Researcher: The target is Group-specific protein: MQYNVLEQLIKSLSALSPEKKREIVAVDLHDIYESAERFEKILENIMDSQHSKEDLIDALIEVEIELDHINWHYKSLKKKLKILMKD

The starting nanobody, numbered sequentially along its chain, is: QVQLVETGGGLVQPGGSLRLSCTASGFTGRVPYSNWVRQAPGKGLEWLSGITQLYGFTYYADSVKGRFTISRDNAKNTLYLQMNSLQPDDTAVYFCAKVVLVTDPGGGLTLEVIWGQGTQVTVSS

Here is the predicted structure of the unmutated complex.
Amino acid sequence: MQYNVLEQLIKSLSALSPEKKREIVAVDLHDIYESAERFEKILENIMDSQHSKEDLIDALIEVEIELDHINWHYKSLKKKLKILMKD
Amino acid sequence: QVQLVETGGGLVQPGGSLRLSCTASGFTGRVPYSNWVRQAPGKGLEWLSGITQLYGFTYYADSVKGRFTISRDNAKNTLYLQMNSLQPDDTAVYFCAKVVLVTDPGGGLTLEVIWGQGTQVTVSS
Repeated sequence: MQYNVLEQLIKSLSALSPEKKREIVAVDLHDIYESAERFEKILENIMDSQHSKEDLIDALIEVEIELDHINWHYKSLKKKLKILMKD
Repeated sequence: QVQLVETGGGLVQPGGSLRLSCTASGFTGRVPYSNWVRQAPGKGLEWLSGITQLYGFTYYADSVKGRFTISRDNAKNTLYLQMNSLQPDDTAVYFCAKVVLVTDPGGGLTLEVIWGQGTQVTVSS
């Protein structure tokens, strides 16, 4: 059986103060982990086959979309990490 | 002229479900990314969910993850949002927003967003 990655992240962060909402940090990390898996799949698809010009353009747009989602989660995480590290 | 028409809004009790549809007409270009966005009374736009055309990856805002499901039916040219466990703060106008690929006169490619007119969802006892 696969372990719940989010649950393991929450456990690993248990040394952090409860007031800093470690579950929310774990959620951002888990979202980035899932985005990294999708990003890898997009790149694998680009590398594995010949594409029409149209399909390749669409694939690169999907790369940009995934990077935008990573960036959004990164910005959220960055704010929380600054708060946690002040203590 | 491309038009997006949302349907399926209405009044529902807390805990209820609705399915929104967005049908595109008059469209001839490529749409790499399709989205649902809402606007609650007196508030700004809130992005909810998106789905990519080529690989079909789905994305959700934290506020709706686990409750809302985006999907599409390419044969009907229709985008869906299944909304479960609705609460009063889900009350809003819901918009379909599609990212379209446009060729400018110089031959460059740009991304533009086309919006629907919106459909009202009201969650109230």

Modeller: All structures and binding effects here are computed predictions, not measurements.

Researcher: Is Y55F in the binder likely to harm binding?

Modeller: No, it is predicted to be neutral, so the baseline stays. In CDR2, Y55 rests against target I42, N45, A59 and E62. Phenylalanine shifts to K41, I42 and N45 while keeping the backbone hydrogen bond to E62, suggesting the hydroxyl is dispensable.

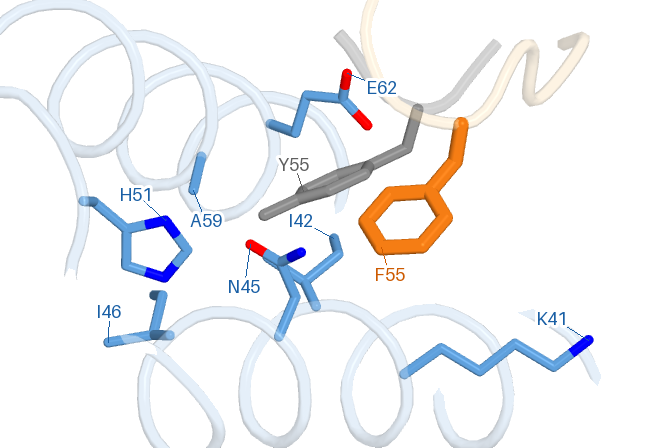
Y55F, with the old side chain gray, the new one orange, and target residues including I42, N45 and E62 blue. Each close-up shows one of several predicted models, with close polar atoms joined by dashes; the text counts only contacts that most of the models share.

Researcher: Should I expect Y59D to leave binding intact, or change it?

Modeller: Expect a change for the worse. Y59 in CDR2 lies against target R38, I65, E66 and H69, hydrogen bonding to E66. Aspartate cannot be placed reliably, so lost packing and repulsion from E66 are only possible explanations.

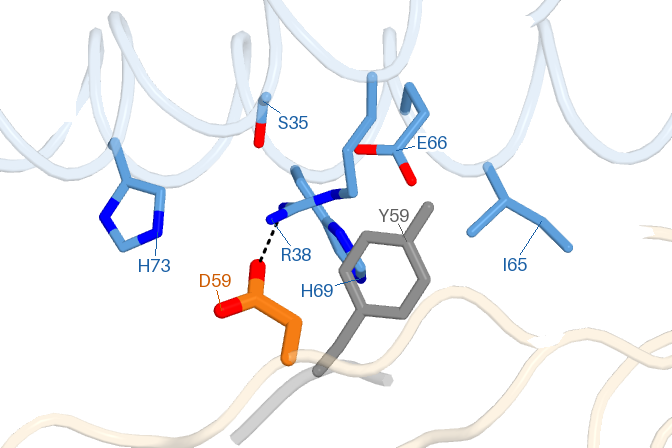
Y59D beside target R38, I65, E66 and H69.

Researcher: Does Y55S raise, lower or preserve binding?

Modeller: It preserves predicted binding. Serine gives up the ring's packing but keeps the backbone bond to target E62 and adds a side-chain hydrogen bond there. Binder F57 also reaches target K41, which may help compensate.

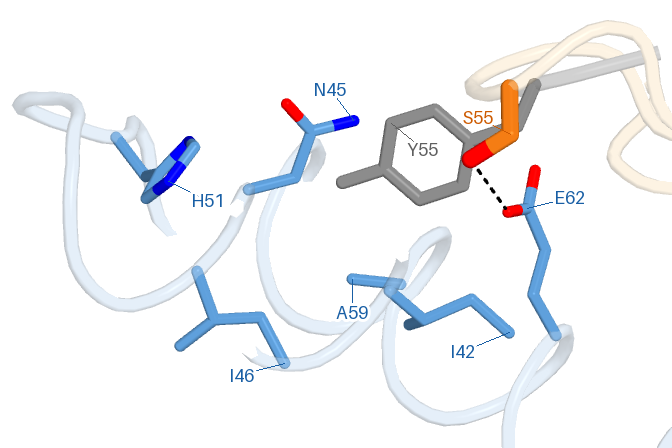
Y55S near target I42, N45 and E62.

Researcher: Would you rate Y55T positive, negative or null for affinity?

Modeller: Null, by prediction. Threonine bonds to target E62 as serine does and also leans on it, while binder F57 again meets target K41. Position 55 apparently needs no ring.

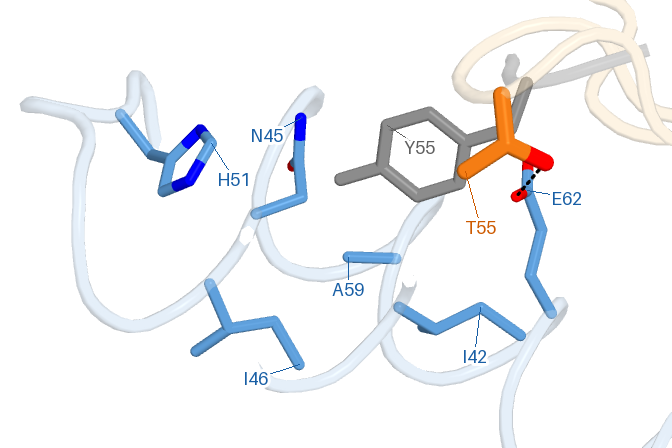
Y55T near target I42, N45 and E62.

Researcher: Were the binder to carry L54R+L109Y, how would it fare?

Modeller: It is predicted to fare better, and becomes the baseline. In CDR2, R54 keeps leucine's contacts with target D55, D58, A59 and E62, adding a salt bridge to D55 and a hydrogen bond to H51. In CDR3, L109 only grazes target I57, whereas tyrosine covers I57 and I61.

Binder Q53 and Y55 gain hydrogen bonds to target E62 and N45 respectively, though binder R30 loses its bridge to D55. Both charge pairing and hydrophobic burial could help, but this variant cannot separate them.

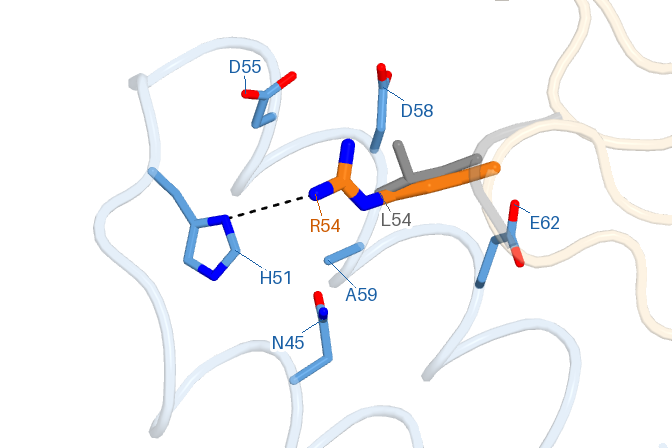
L54R among target H51, D55, D58 and E62.

Researcher: Is Y59Q likely to be harmful?

Modeller: Yes, it is predicted to weaken binding. Glutamine retains the hydrogen bond to target E66 and contact with H69, but loses tyrosine's packing against R38 and E66. The hydrogen bond alone seems insufficient.

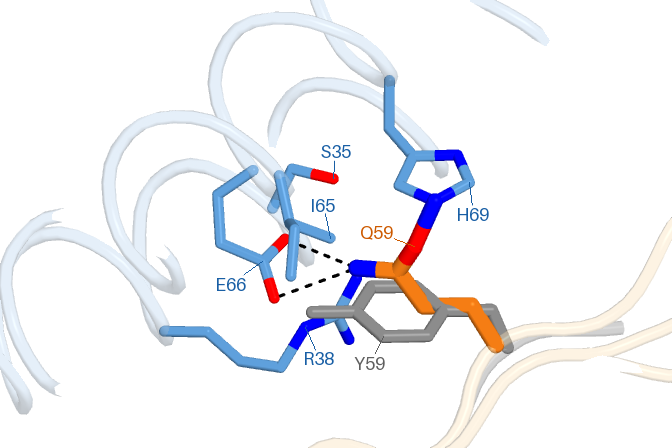
Y59Q beside target R38, E66 and H69.

Researcher: Does F57E leave binding intact, or change it?

Modeller: It changes predicted binding greatly for the worse. F57 in CDR2 sits against target R38 and I42, and glutamate's position is uncertain. Despite the nearby arginine, an acid is plausibly a poor substitute for a ring covering nonpolar surface.

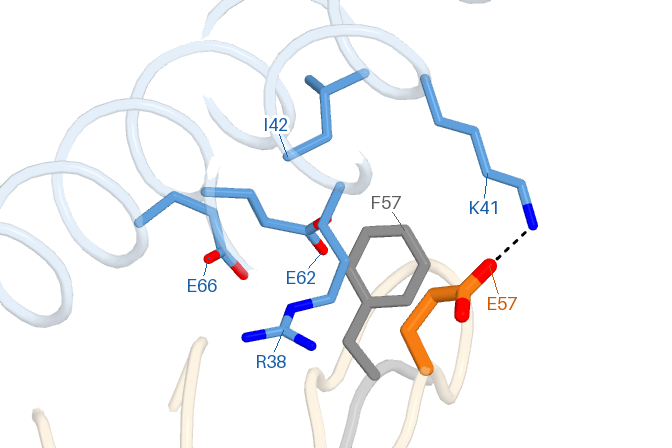
F57E near target R38, K41 and I42.

Researcher: Does Y59W raise, lower or preserve binding?

Modeller: It lowers modelled binding. Tryptophan trades packing against target R38 for I65, and hydrogen bonds to H69 instead of E66. Binder Y33 and W47 lose their contacts with target H69. Despite gains elsewhere, the larger ring may unsettle its neighbours.

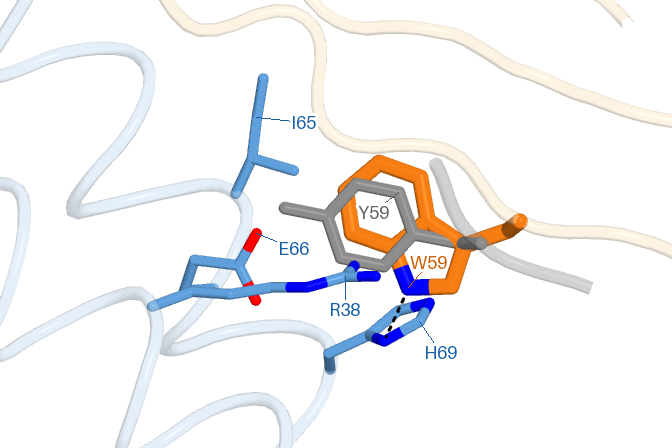
Y59W beside target R38, I65, E66 and H69.

Researcher: How do you rate R30S+Y59S for affinity?

Modeller: Negative, in the predictions. R30 in CDR1 lies along target E54 and forms a salt bridge with D58, while S30 makes no lasting contact. Binder S59 loses the bond to target E66 and only brushes R38 and H69. Either shortening could be responsible.

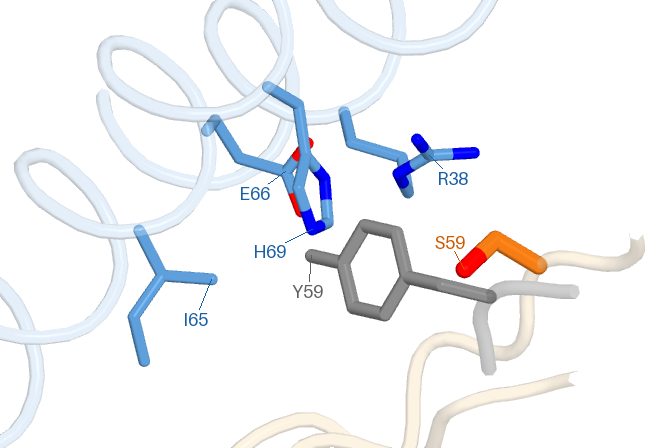
Y59S beside target R38, E66 and H69.

Researcher: How would R30L fare against the baseline?

Modeller: Far worse, as modelled. Leucine has no dependable placement and cannot replace arginine's salt bridge to target D58. This acidic patch probably favors a positive charge, though the contacts do not explain why the drop exceeds that of the serine pair.

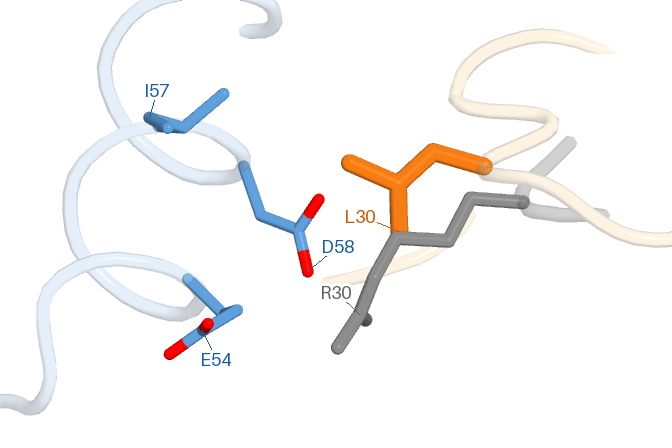
R30L near target E54, I57 and D58.

Researcher: Is Y55M likely to harm binding?

Modeller: No, it is predicted to help, and joins the baseline. Methionine keeps contact with target I42 and N45 and the backbone bond to E62. It gains K41, while losing packing against A59 and E62 and the hydrogen bond to N45. Binder R54 now bonds to N45 and rests against E62 instead of D55. A flexible side chain may let both neighbours settle better.

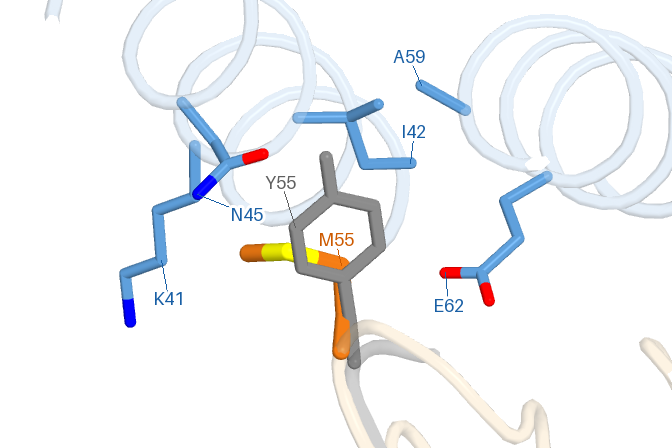
Y55M among target K41, I42, N45 and E62.

Researcher: Should I expect F57W to change binding?

Modeller: Yes, expect it to be much worse. Both rings touch target R38, K41 and I42, so direct contacts do not explain it. Alongside some gains, binder Y33 and W47 lose target H69, and binder T52 loses target I65. The extra bulk may shift the whole interface.

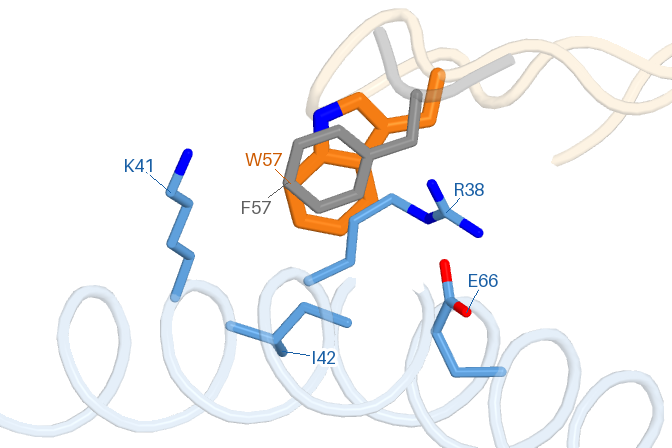
F57W beside target R38, K41 and I42.

Researcher: Does M55R+L111Y raise, lower or preserve binding?

Modeller: It sharply lowers predicted binding. R55 holds target E62 but abandons methionine's contacts with K41, I42 and N45. In CDR3, L111 rests on target I61, whereas tyrosine merely skims E64. Binder R54 also loses its backbone bond to E62. Lost hydrophobic contact at either swapped position could contribute.

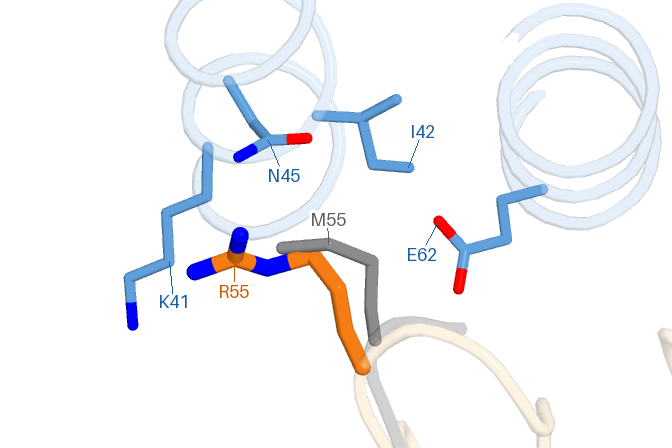
M55R near target K41, I42, N45 and E62.

Researcher: Is L101R positive, negative or null for affinity?

Modeller: Positive, by prediction, and it enters the baseline. L101 in CDR3 hardly reaches target I57, D58 and I61. Arginine lies across I57 and I61, forms salt bridges with E54 and D58, and hydrogen bonds to the E54 backbone. Its nonpolar stem and charged tip appear to suit this mixed surface.

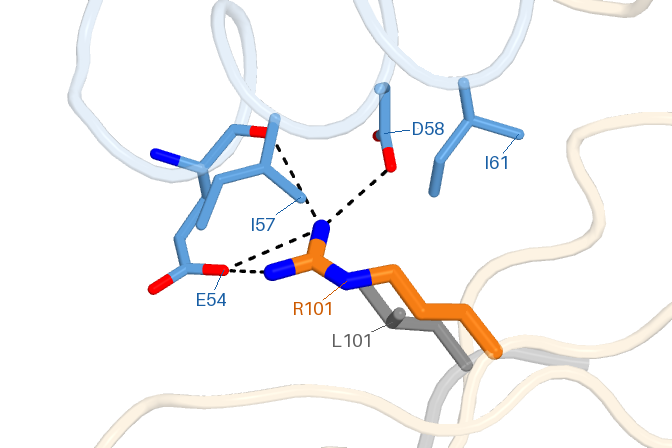
L101R among target E54, I57, D58 and I61.

Researcher: Were the binder to carry T52R, how would it compare?

Modeller: It is expected to bind far worse. T52 in CDR2 hydrogen bonds to target E62 and nestles against E62 and I65. Arginine keeps that packing, bonds to the E62 backbone and bridges to E66, but binder Q53 and M55 lose their backbone bonds to E62. New charge pairs apparently cannot repay disturbing the loop.

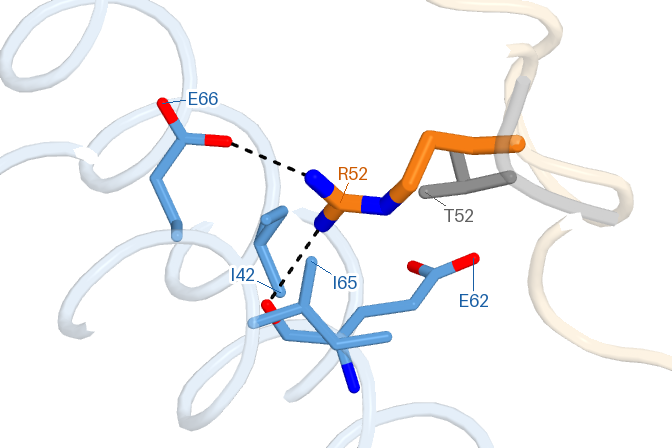
T52R beside target E62, I65 and E66.

Researcher: Is T52S+R54L likely to be harmful?

Modeller: Yes, computed binding is weaker. Serine keeps the hydrogen bond to target E62 but, lacking threonine's methyl, loses I65. Leucine retains target A59 and E62 without arginine's hydrogen bonds to N45 and H51. Either loss may matter.

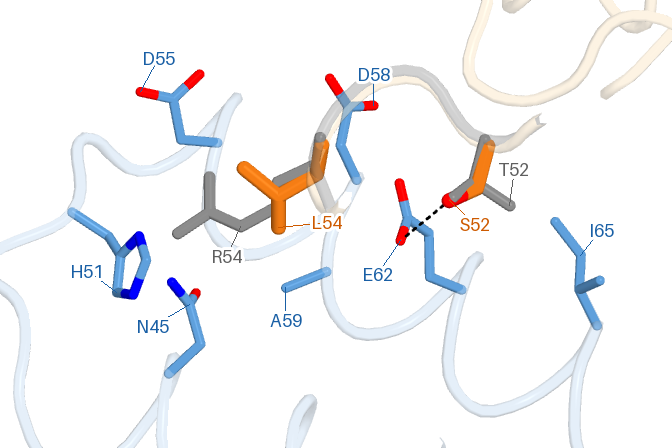
T52S+R54L near target N45, H51, E62 and I65.

Researcher: Would R101M leave binding intact, or change it?

Modeller: The predicted change is for the worse. Methionine still touches target I57, but loses I61 and the polar links to E54 and D58. Like leucine here, it suggests that hydrophobic character cannot replace the charged tip.

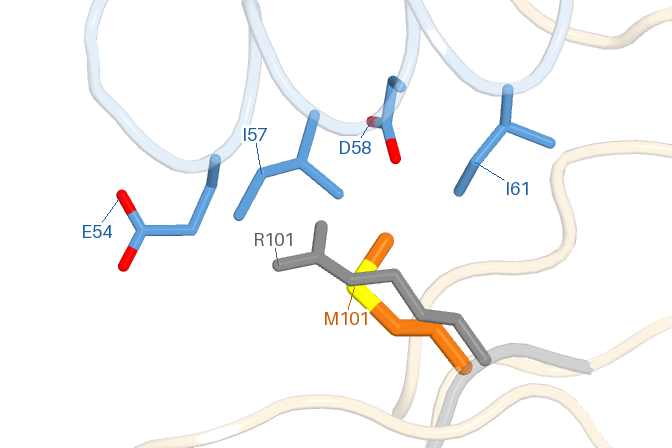
R101M among target E54, I57, D58 and I61.

Researcher: Does T52Y raise, lower or preserve binding?

Modeller: It lowers expected binding. Tyrosine stays against target E62 and I65 but hydrogen bonds to E66 instead of E62. Binder Y59 loses its own bond to E66, and binder Q53 its backbone bond to E62. Again, a large residue seems to disrupt its neighbours.

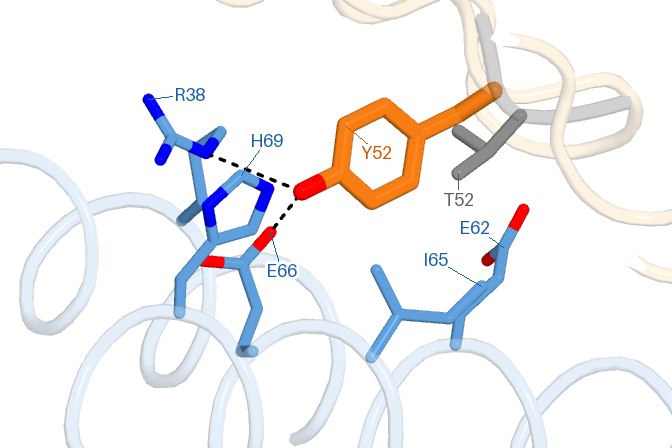
T52Y beside target E62, I65 and E66.

Researcher: Which design is best overall?

Modeller: The one carrying L54R+Y55M+L101R+L109Y. It is predicted to bind far better than the start, with moderate confidence in the modelled interface.

Its sequence is: QVQLVETGGGLVQPGGSLRLSCTASGFTGRVPYSNWVRQAPGKGLEWLSGITQRMGFTYYADSVKGRFTISRDNAKNTLYLQMNSLQPDDTAVYFCAKVVRVTDPGGGYTLEVIWGQGTQVTVSS

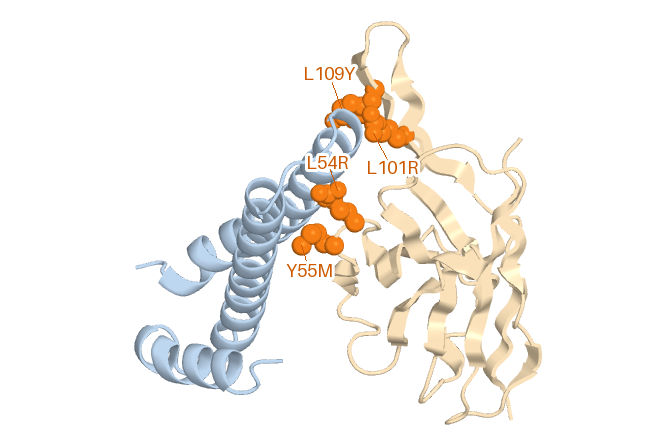
The whole final complex, with the target pale blue, the binder pale orange, and the L54R+Y55M+L101R+L109Y side chains as orange spheres.

Researcher: What does this target want from a binder?

Modeller: The predictions favor arginines at binder positions 30 and 101, facing the acidic patch around target E54 and D58. Beside them, binder Y109 and L111 cover the hydrophobic surface formed by target I57 and I61. Binder R54 supplies hydrogen bonds to target N45 and H51, though its benefit is never separated from that of Y109.

In CDR2, they favor a compact threonine at 52, with the backbone of 53 to 55 holding target E62. Phenylalanine suits 57, against target R38 and I42, and tyrosine suits 59, combining packing with a bond to target E66. Position 55 tolerates several uncharged side chains, with methionine preferred.

They argue against acids or tryptophan at binder 57 and 59, smaller polar residues at 59, bulk at 52, and removing the charge at 30 or 101. Added positive charge appears useful only where it fits without disturbing the backbone bonds to target E62.